# Fitting a nanobody to a mixed polar and greasy site

An exposed loop backbone needs hydrogen-bond partners, acidic side chains favor positive charge, and hydrophobic patches favor being covered. This site on the DUF4268 domain-containing protein from Thermococcus piezophilus put all three side by side, so a nanobody had to change its chemistry from one residue to the next. All structures and binding outcomes here were computed, not measured.

The target sequence: MKTLSINNVFSREEEFSDWLVENIEVLGEKIGIELEDIKREYQIGNYFVDILARDTNSGARVIIENQFGKTNHDHLGKILTYASGANAKIMVWIAEKFSDEHKQALNWLNENTRQDIGFFGLEVKAVRIGSSPYAMDFDVVVMPNQWQKN

The starting nanobody: QVQLVESGGGSVQAGGSLRLSCAASGSVDDILHYGWFRQAPGKEREGVAALNVVVGSTYYADSVKGRFTVSLDNAKNTVYLQMNSLKPEDTALYYCAATDERVYDYLDPNDYKYWGQGTQVTVSA

In silico complex, binder last:
Amino acid sequence: MKTLSINNVFSREEEFSDWLVENIEVLGEKIGIELEDIKREYQIGNYFVDILARDTNSGARVIIENQFGKTNHDHLGKILTYASGANAKIMVWIAEKFSDEHKQALNWLNENTRQDIGFFGLEVKAVRIGSSPYAMDFDVVVMPNQWQKN
Amino acid sequence: QVQLVESGGGSVQAGGSLRLSCAASGSVDDILHYGWFRQAPGKEREGVAALNVVVGSTYYADSVKGRFTVSLDNAKNTVYLQMNSLKPEDTALYYCAATDERVYDYLDPNDYKYWGQGTQVTVSA
């Protein structure tokens, strides 16, 4: 199996976000949520949420923040700020690699917030087996315990 | 190593259409991006269209947007450029290019590693 960093697939993070919106069902299957009402660059005060969606089953708002590279404090801060501003119940953080510290932070948040609040961490890359074309691959590295999906 | 062979060039009157083909061979499984470039006499080579092999996204120069379409047949490892509503200013030698490396600007010829020999397109008024 050969792997490729998504910053070798896309030239900019905006392109990855656009691709993700067009292929949102791939993400939905991984986290066990059917996503609809997708919005890019949703304004909250002076900030813009990269992707806002809605869980069809609960009606809850979902925010999705993605990045190239390894997780960092700036994106964690964005997720918390946007979650409060959008009154979101489900937060999805997508990165190429999660630090142990950021996995622990999301686990701590899942343990210490209300049961209807959930944080997902996903690692993303492109993968190829043998001579196959590359395909986008998501790996769930953090999920809320109360969300017993897939 | 990747070899690229263009075909389909020719002469056409303004308003006409042509379809260029680019057959890729060699280490084609490693290709991440294809591009079409053109060079008119006395001018710099410029990007026309590009395709991201992994996700299928396409990119176009403003001067051809809406008139040209790039596509890939993975089974034949052949990239196409469909050129509609051709104008005299589209007259140029058209090159197919490919790379197995990251692209920073899809229409920058310096980002592409492999090149074909080119096929001439001539559009008469």

Numbering is sequential along each chain and follows no antibody scheme.

In the starting model, the nanobody's first binding loop, CDR1, lay against target L4, R128 and Y134. CDR2 covered a hydrophobic patch around target F10 and W19, while CDR3 reached target N7, N8, S11 and E15. Each variant was built on the current lead, meaning the best design so far.

## 1. Y104D

Binder Y104, in CDR3, only grazed target S11. Against the target, the Y104D variant was predicted to perform on par with the current lead, and it was not kept.

Aspartate grazed S11 too, while binder R102 shifted some packing from target N7 to S11. Tolerance of such different side chains suggested that position 104 contributed little.

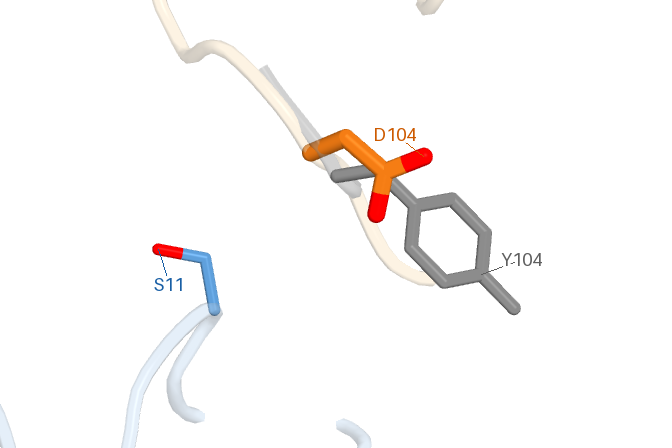
Y104D beside target S11, with the old side chain in gray, the new one in orange and the target in blue. Each close-up shows one of several predicted models, with close polar atoms joined by dashes; the discussion ignores those that don't recur across predictions.

## 2. R102E

Binder R102, in CDR3, hydrogen-bonded to the backbone of target N7 and S11 and rested against N7 and N8. Introducing R102E sharply lowered predicted affinity.

No reliable binding pose emerged. Arginine can donate hydrogen bonds to backbone carbonyls, whereas the shorter, negative glutamate cannot, which may explain the loss.

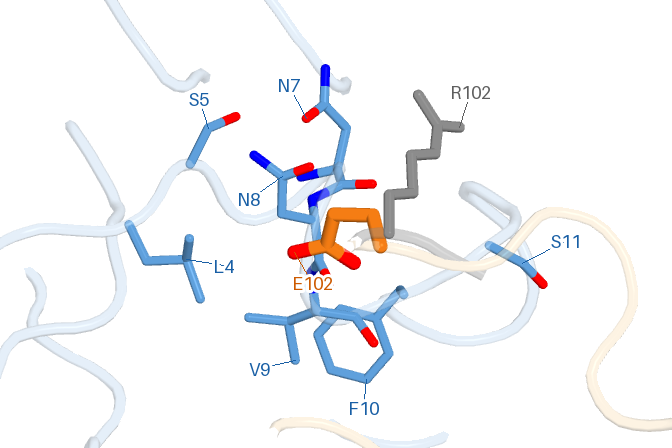
R102E laid onto the earlier design's pose, near target N7, N8 and S11.

## 3. D29T and R102N

Binder D29, in CDR1, touched target S131 and used its backbone to hydrogen-bond with R128, while binder R102 held the loop around N7. With D29T and R102N, the modelled complex was far weaker.

The binder could not be placed with confidence. Asparagine may have lacked arginine's reach, though this pair alone could not assign blame.

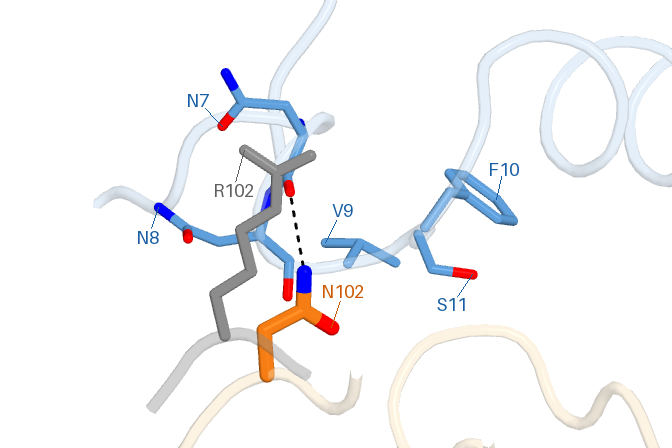
R102N beside the target stretch from N7 to S11.

## 4. V55W

Binder V55, in CDR2, nestled against target F10, W19 and M136. The V55W variant was predicted to perform far worse than the current lead.

Its pose was too uncertain to read contacts from. Tryptophan suits greasy surfaces in principle, but its double ring was probably too bulky for the space valine filled.

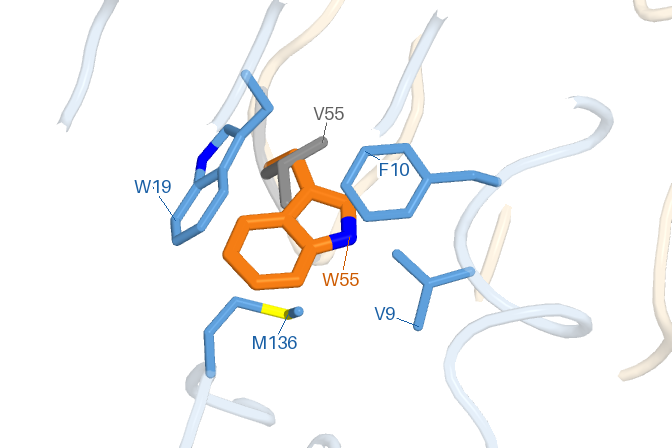
V55W laid onto the earlier design's pose, among target V9, F10, W19 and M136.

## 5. D29Q, N52W and R102M

Binder D29 met target R128 and S131, N52 in CDR2 hydrogen-bonded to the backbone of V9, and R102 bonded to that of N7 and S11. Introducing D29Q, N52W and R102M greatly reduced expected affinity.

No dependable complex was found. Methionine could not reproduce arginine's hydrogen bonds, and tryptophan may have crowded the interface, but neither effect was isolated.

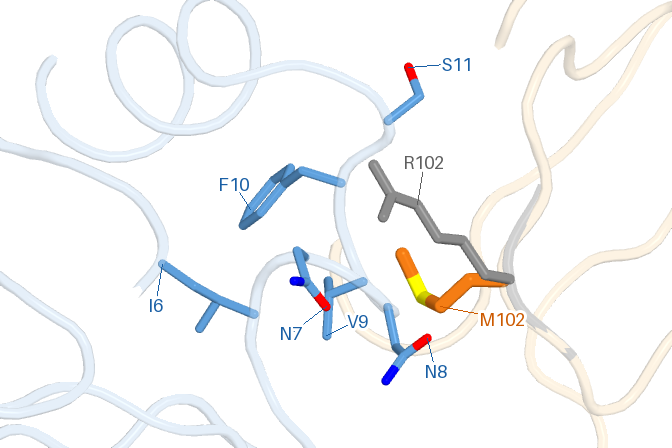
R102M laid onto the earlier design's pose, beside target I6 through S11.

## 6. D29I and Y106R

Binder D29 contacted target R128 and S131. Y106, in CDR3, leaned on target S11 and E15 and hydrogen-bonded to E15. With D29I and Y106R, the predicted complex was tighter, and this variant became the current lead.

I29 preserved the old contacts, as might be expected of a hydrogen bond made through the backbone. R106 formed a salt bridge with target E15 and bonded to the backbone of V9. Binder H33 gained a hydrogen bond to the backbone of target N8 and contact with V9. Meanwhile, binder D30 lost its salt bridge to target K2, and R102 its bond to S11. Pairing a positive charge with E15 was a plausible source of the gain, although D29I may have contributed.

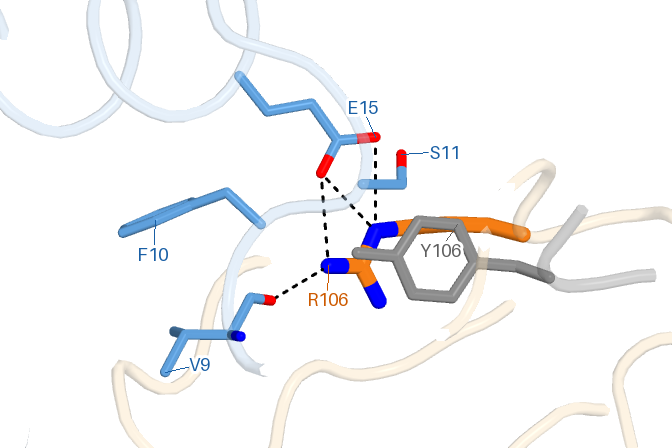
Y106R with target V9, F10, S11 and E15.

## 7. E101Y and R106H

Binder E101, in CDR3, only brushed target N8, while R106 engaged E15 and the V9 backbone. The variant carrying E101Y and R106H was predicted to perform worse than the current lead.

Y101 found no lasting contact. H106 hydrogen-bonded to E15 but lacked the salt bridge and the bond to V9, and binder H33 slipped off V9. Histidine, shorter and mostly neutral, was probably a poorer partner for the acid, though E101Y could have shared the blame.

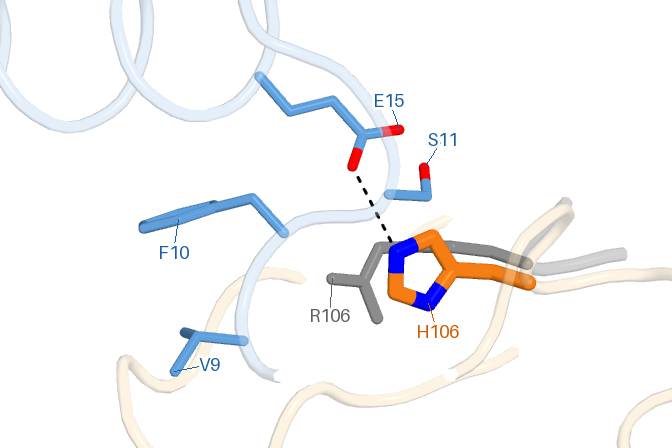
R106H with target V9, F10, S11 and E15.

## 8. H33M, R102G and D105H

Binder H33, in CDR1, contacted target N8 and V9, R102 held N7 and N8, and D105 in CDR3 had no consistent partner. Introducing H33M, R102G and D105H lowered computed affinity steeply.

The model offered no trustworthy pose. Removing side chains that bonded to the target's backbone was a likely cause, but the individual costs were unknown.

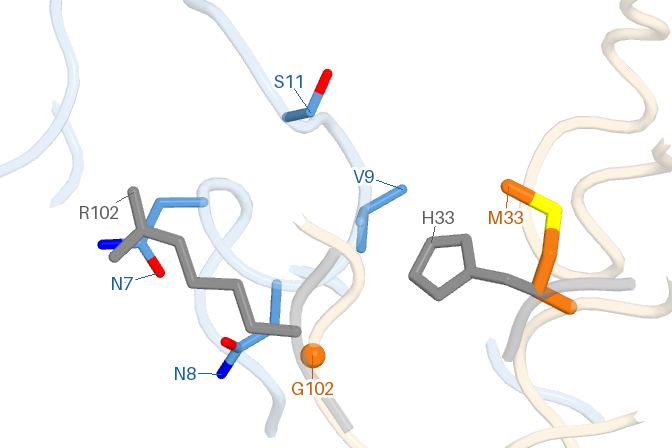
R102G and H33M near target N7, N8, V9 and S11.

## 9. S57T

Binder S57, in CDR2, made only glancing contact with target W19. When S57T was introduced, the modelled complex was weaker.

Threonine touched W19 just as lightly, so the contacts did not explain the result.

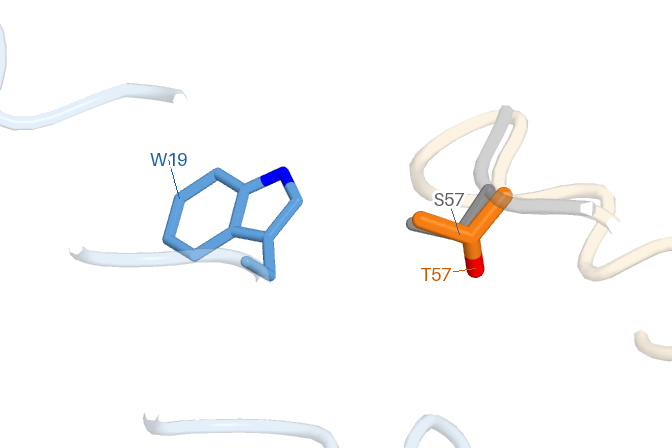
S57T beside target W19.

## 10. R102N

Binder R102 still bonded to the backbone of target N7 and lay against N7 and N8. With R102N alone, the variant was predicted to perform far worse than the current lead.

No convincing pose remained, so this substitution could have accounted for the loss in variant 3. Polarity apparently was not enough, and arginine's length, charge or both seemed necessary.

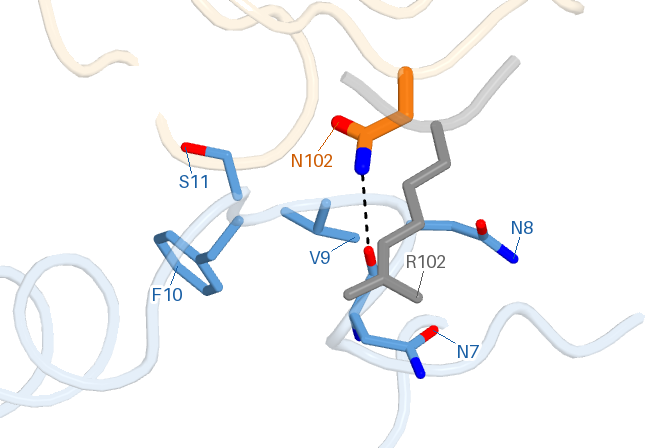
R102N with target N7, N8, V9, F10 and S11.

## 11. V55L and R102G

Binder V55 sat among target V9, F10, W19 and M136, and R102 lay along N7 and N8. Introducing V55L and R102G caused a large drop in predicted affinity.

The binding geometry was unresolved. Losing arginine was probably sufficient, which left open whether leucine could fit at position 55.

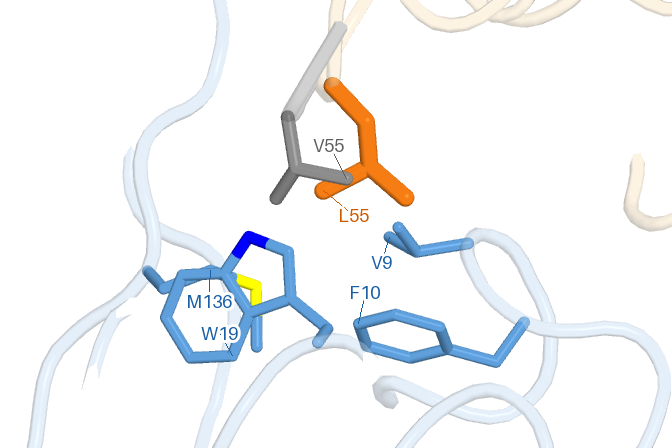
V55L among target V9, F10, W19 and M136.

## 12. L32I and V103I

Binder L32, in CDR1, pressed against target L4 and Y134, while V103 in CDR3 skimmed S11. With L32I and V103I, the computed complex was much weaker.

Although both changes were conservative, no reliable pose emerged. Isoleucine branches closer to the backbone than leucine and may have spoiled the fit at position 32, but the pair did not establish this.

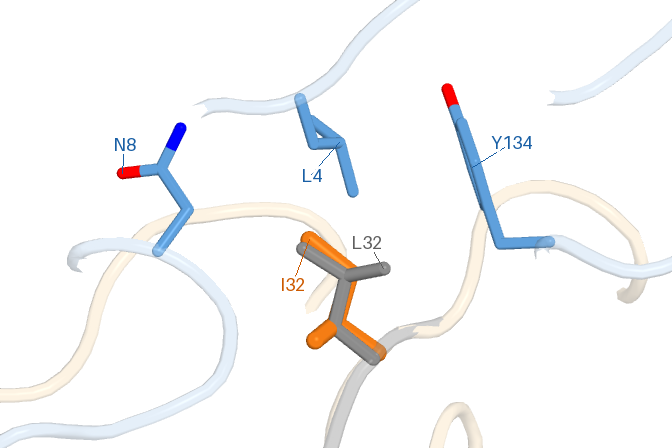
L32I near target L4, N8 and Y134.

## 13. Y34F, V103I and L107F

Binder Y34 in CDR1 and L107 in CDR3 had no persistent target contacts, and V103 skimmed target S11. The variant with Y34F, V103I and L107F was predicted to outperform the current lead, and all three substitutions were carried forward.

Neither phenylalanine settled against the target, and I103 still only brushed S11. The contacts did not explain the gain, though internal packing may have steadied the loops. The tolerance of V103I here pointed toward L32I as the likelier problem in variant 12.

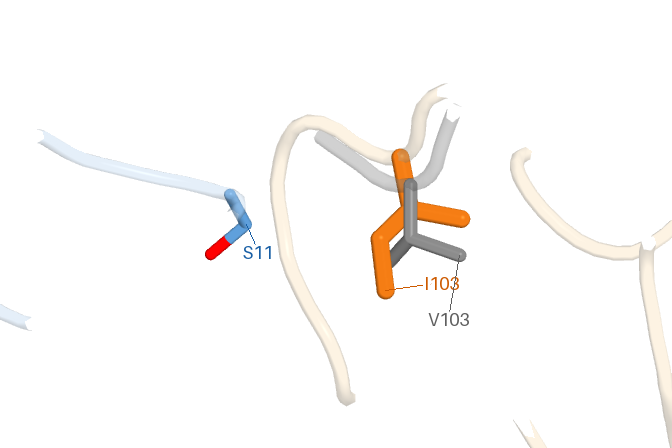
V103I beside target S11.

## 14. H33L, N52V and I103L

Binder H33 bonded to the backbone of target N8 and touched V9, N52 bonded to the V9 backbone, and I103 lay near S11. Introducing H33L, N52V and I103L cut expected affinity sharply.

The binder's placement became uncertain. Lost hydrogen bonds without compensating packing were one possible cause, but no single substitution could be blamed.

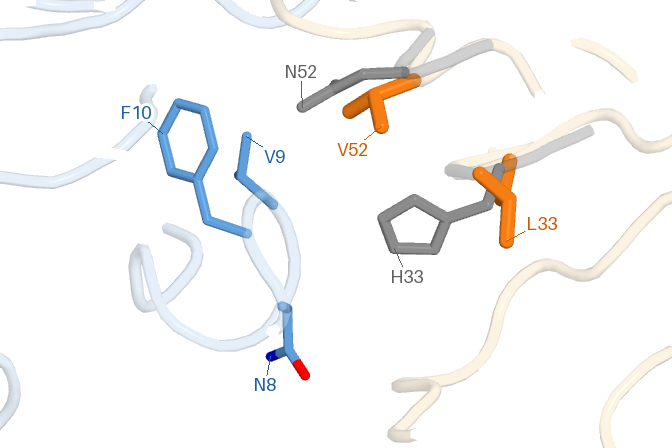
N52V and H33L near target N8, V9 and F10.

## 15. N52L

Binder N52 hydrogen-bonded to the backbone of target V9. When N52L was introduced, the predicted complex was tighter, and the variant became the current lead.

Leucine gave up that bond and settled against target F10 and E15. Binder V55 gained contact with target V9, and binder Y59 a hydrogen bond to D18, while H33 and R106 lost their contacts with V9. The new packing and these adjustments apparently outweighed the losses. Shape may also have mattered, although the earlier tryptophan and valine at this position had both come with other changes.

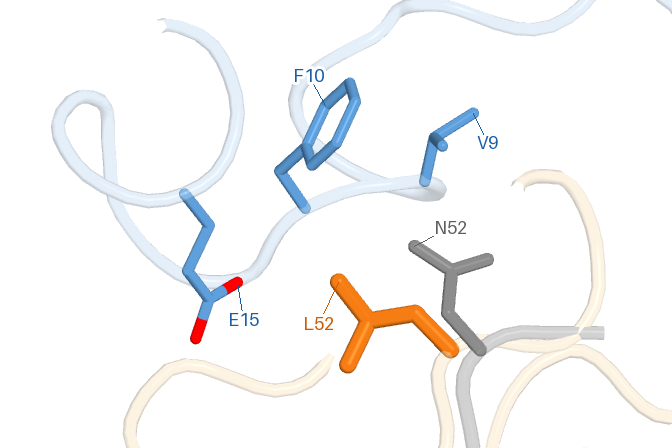
N52L with target V9, F10 and E15.

## 16. H33Y, V54T and Y59D

Binder H33 bonded to the backbone of target N8. In CDR2, V54 touched target V9 and Y134, and Y59 rested on E15 and bonded to D18. The variant with H33Y, V54T and Y59D was predicted to perform far worse than the current lead.

No credible pose was found, and each substitution was suspect. Tyrosine added bulk, threonine put a hydroxyl in a greasy contact, and aspartate brought negative charge toward acidic residues.

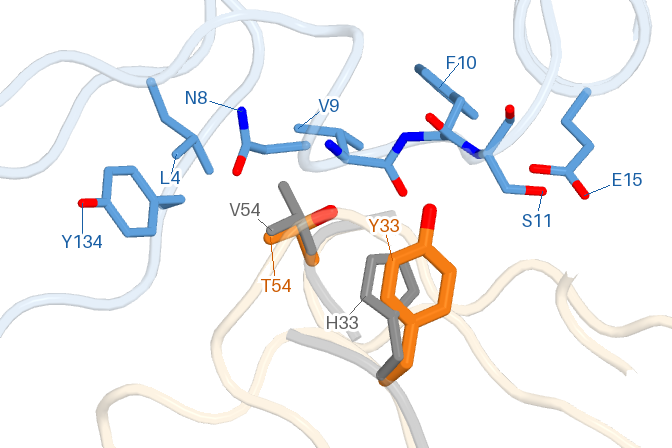
V54T and H33Y laid onto the earlier design's pose, near target N8, V9 and Y134.

## The resulting design

Variant 15 was the best overall, carrying D29I, Y34F, N52L, V103I, Y106R and L107F. It was predicted to bind far better than the starting nanobody, with a confidently modelled interface.

Its sequence: QVQLVESGGGSVQAGGSLRLSCAASGSVIDILHFGWFRQAPGKEREGVAALLVVVGSTYYADSVKGRFTVSLDNAKNTVYLQMNSLKPEDTALYYCAATDERIYDRFDPNDYKYWGQGTQVTVSA

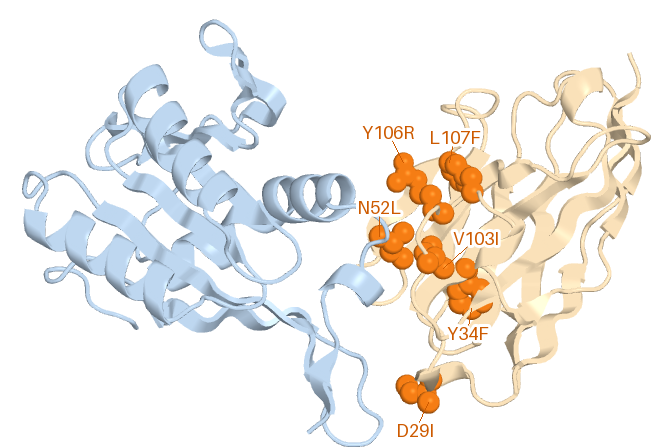
The whole final complex, with the target in pale blue, the binder in pale orange and side chains that differ from the start as orange spheres.

## What this target wants

The predictions favored arginine at binder position 102, reaching the backbone of target N7. Every variant that replaced it fared far worse. The best design also met the acidic helix with R106, which formed salt bridges to target E14 and E15, and Y59, which hydrogen-bonded to D18. Binder D30 paired with target R128, and H33 with the N8 backbone.

On the hydrophobic surfaces, the models favored modest aliphatic side chains: binder L32 on target L4, L52 on F10, V54 on V9 and Y134, and V55 against F10, W19 and M136. Position 29 hydrogen-bonded through its backbone and did not need an acid.

The predictions argued against tryptophan at binder position 55 and threonine at 57. Less certainly, because the substitutions came in groups, they discouraged isoleucine at 32, replacing H33, histidine at 106 and an acid at 59 facing the target's acidic helix.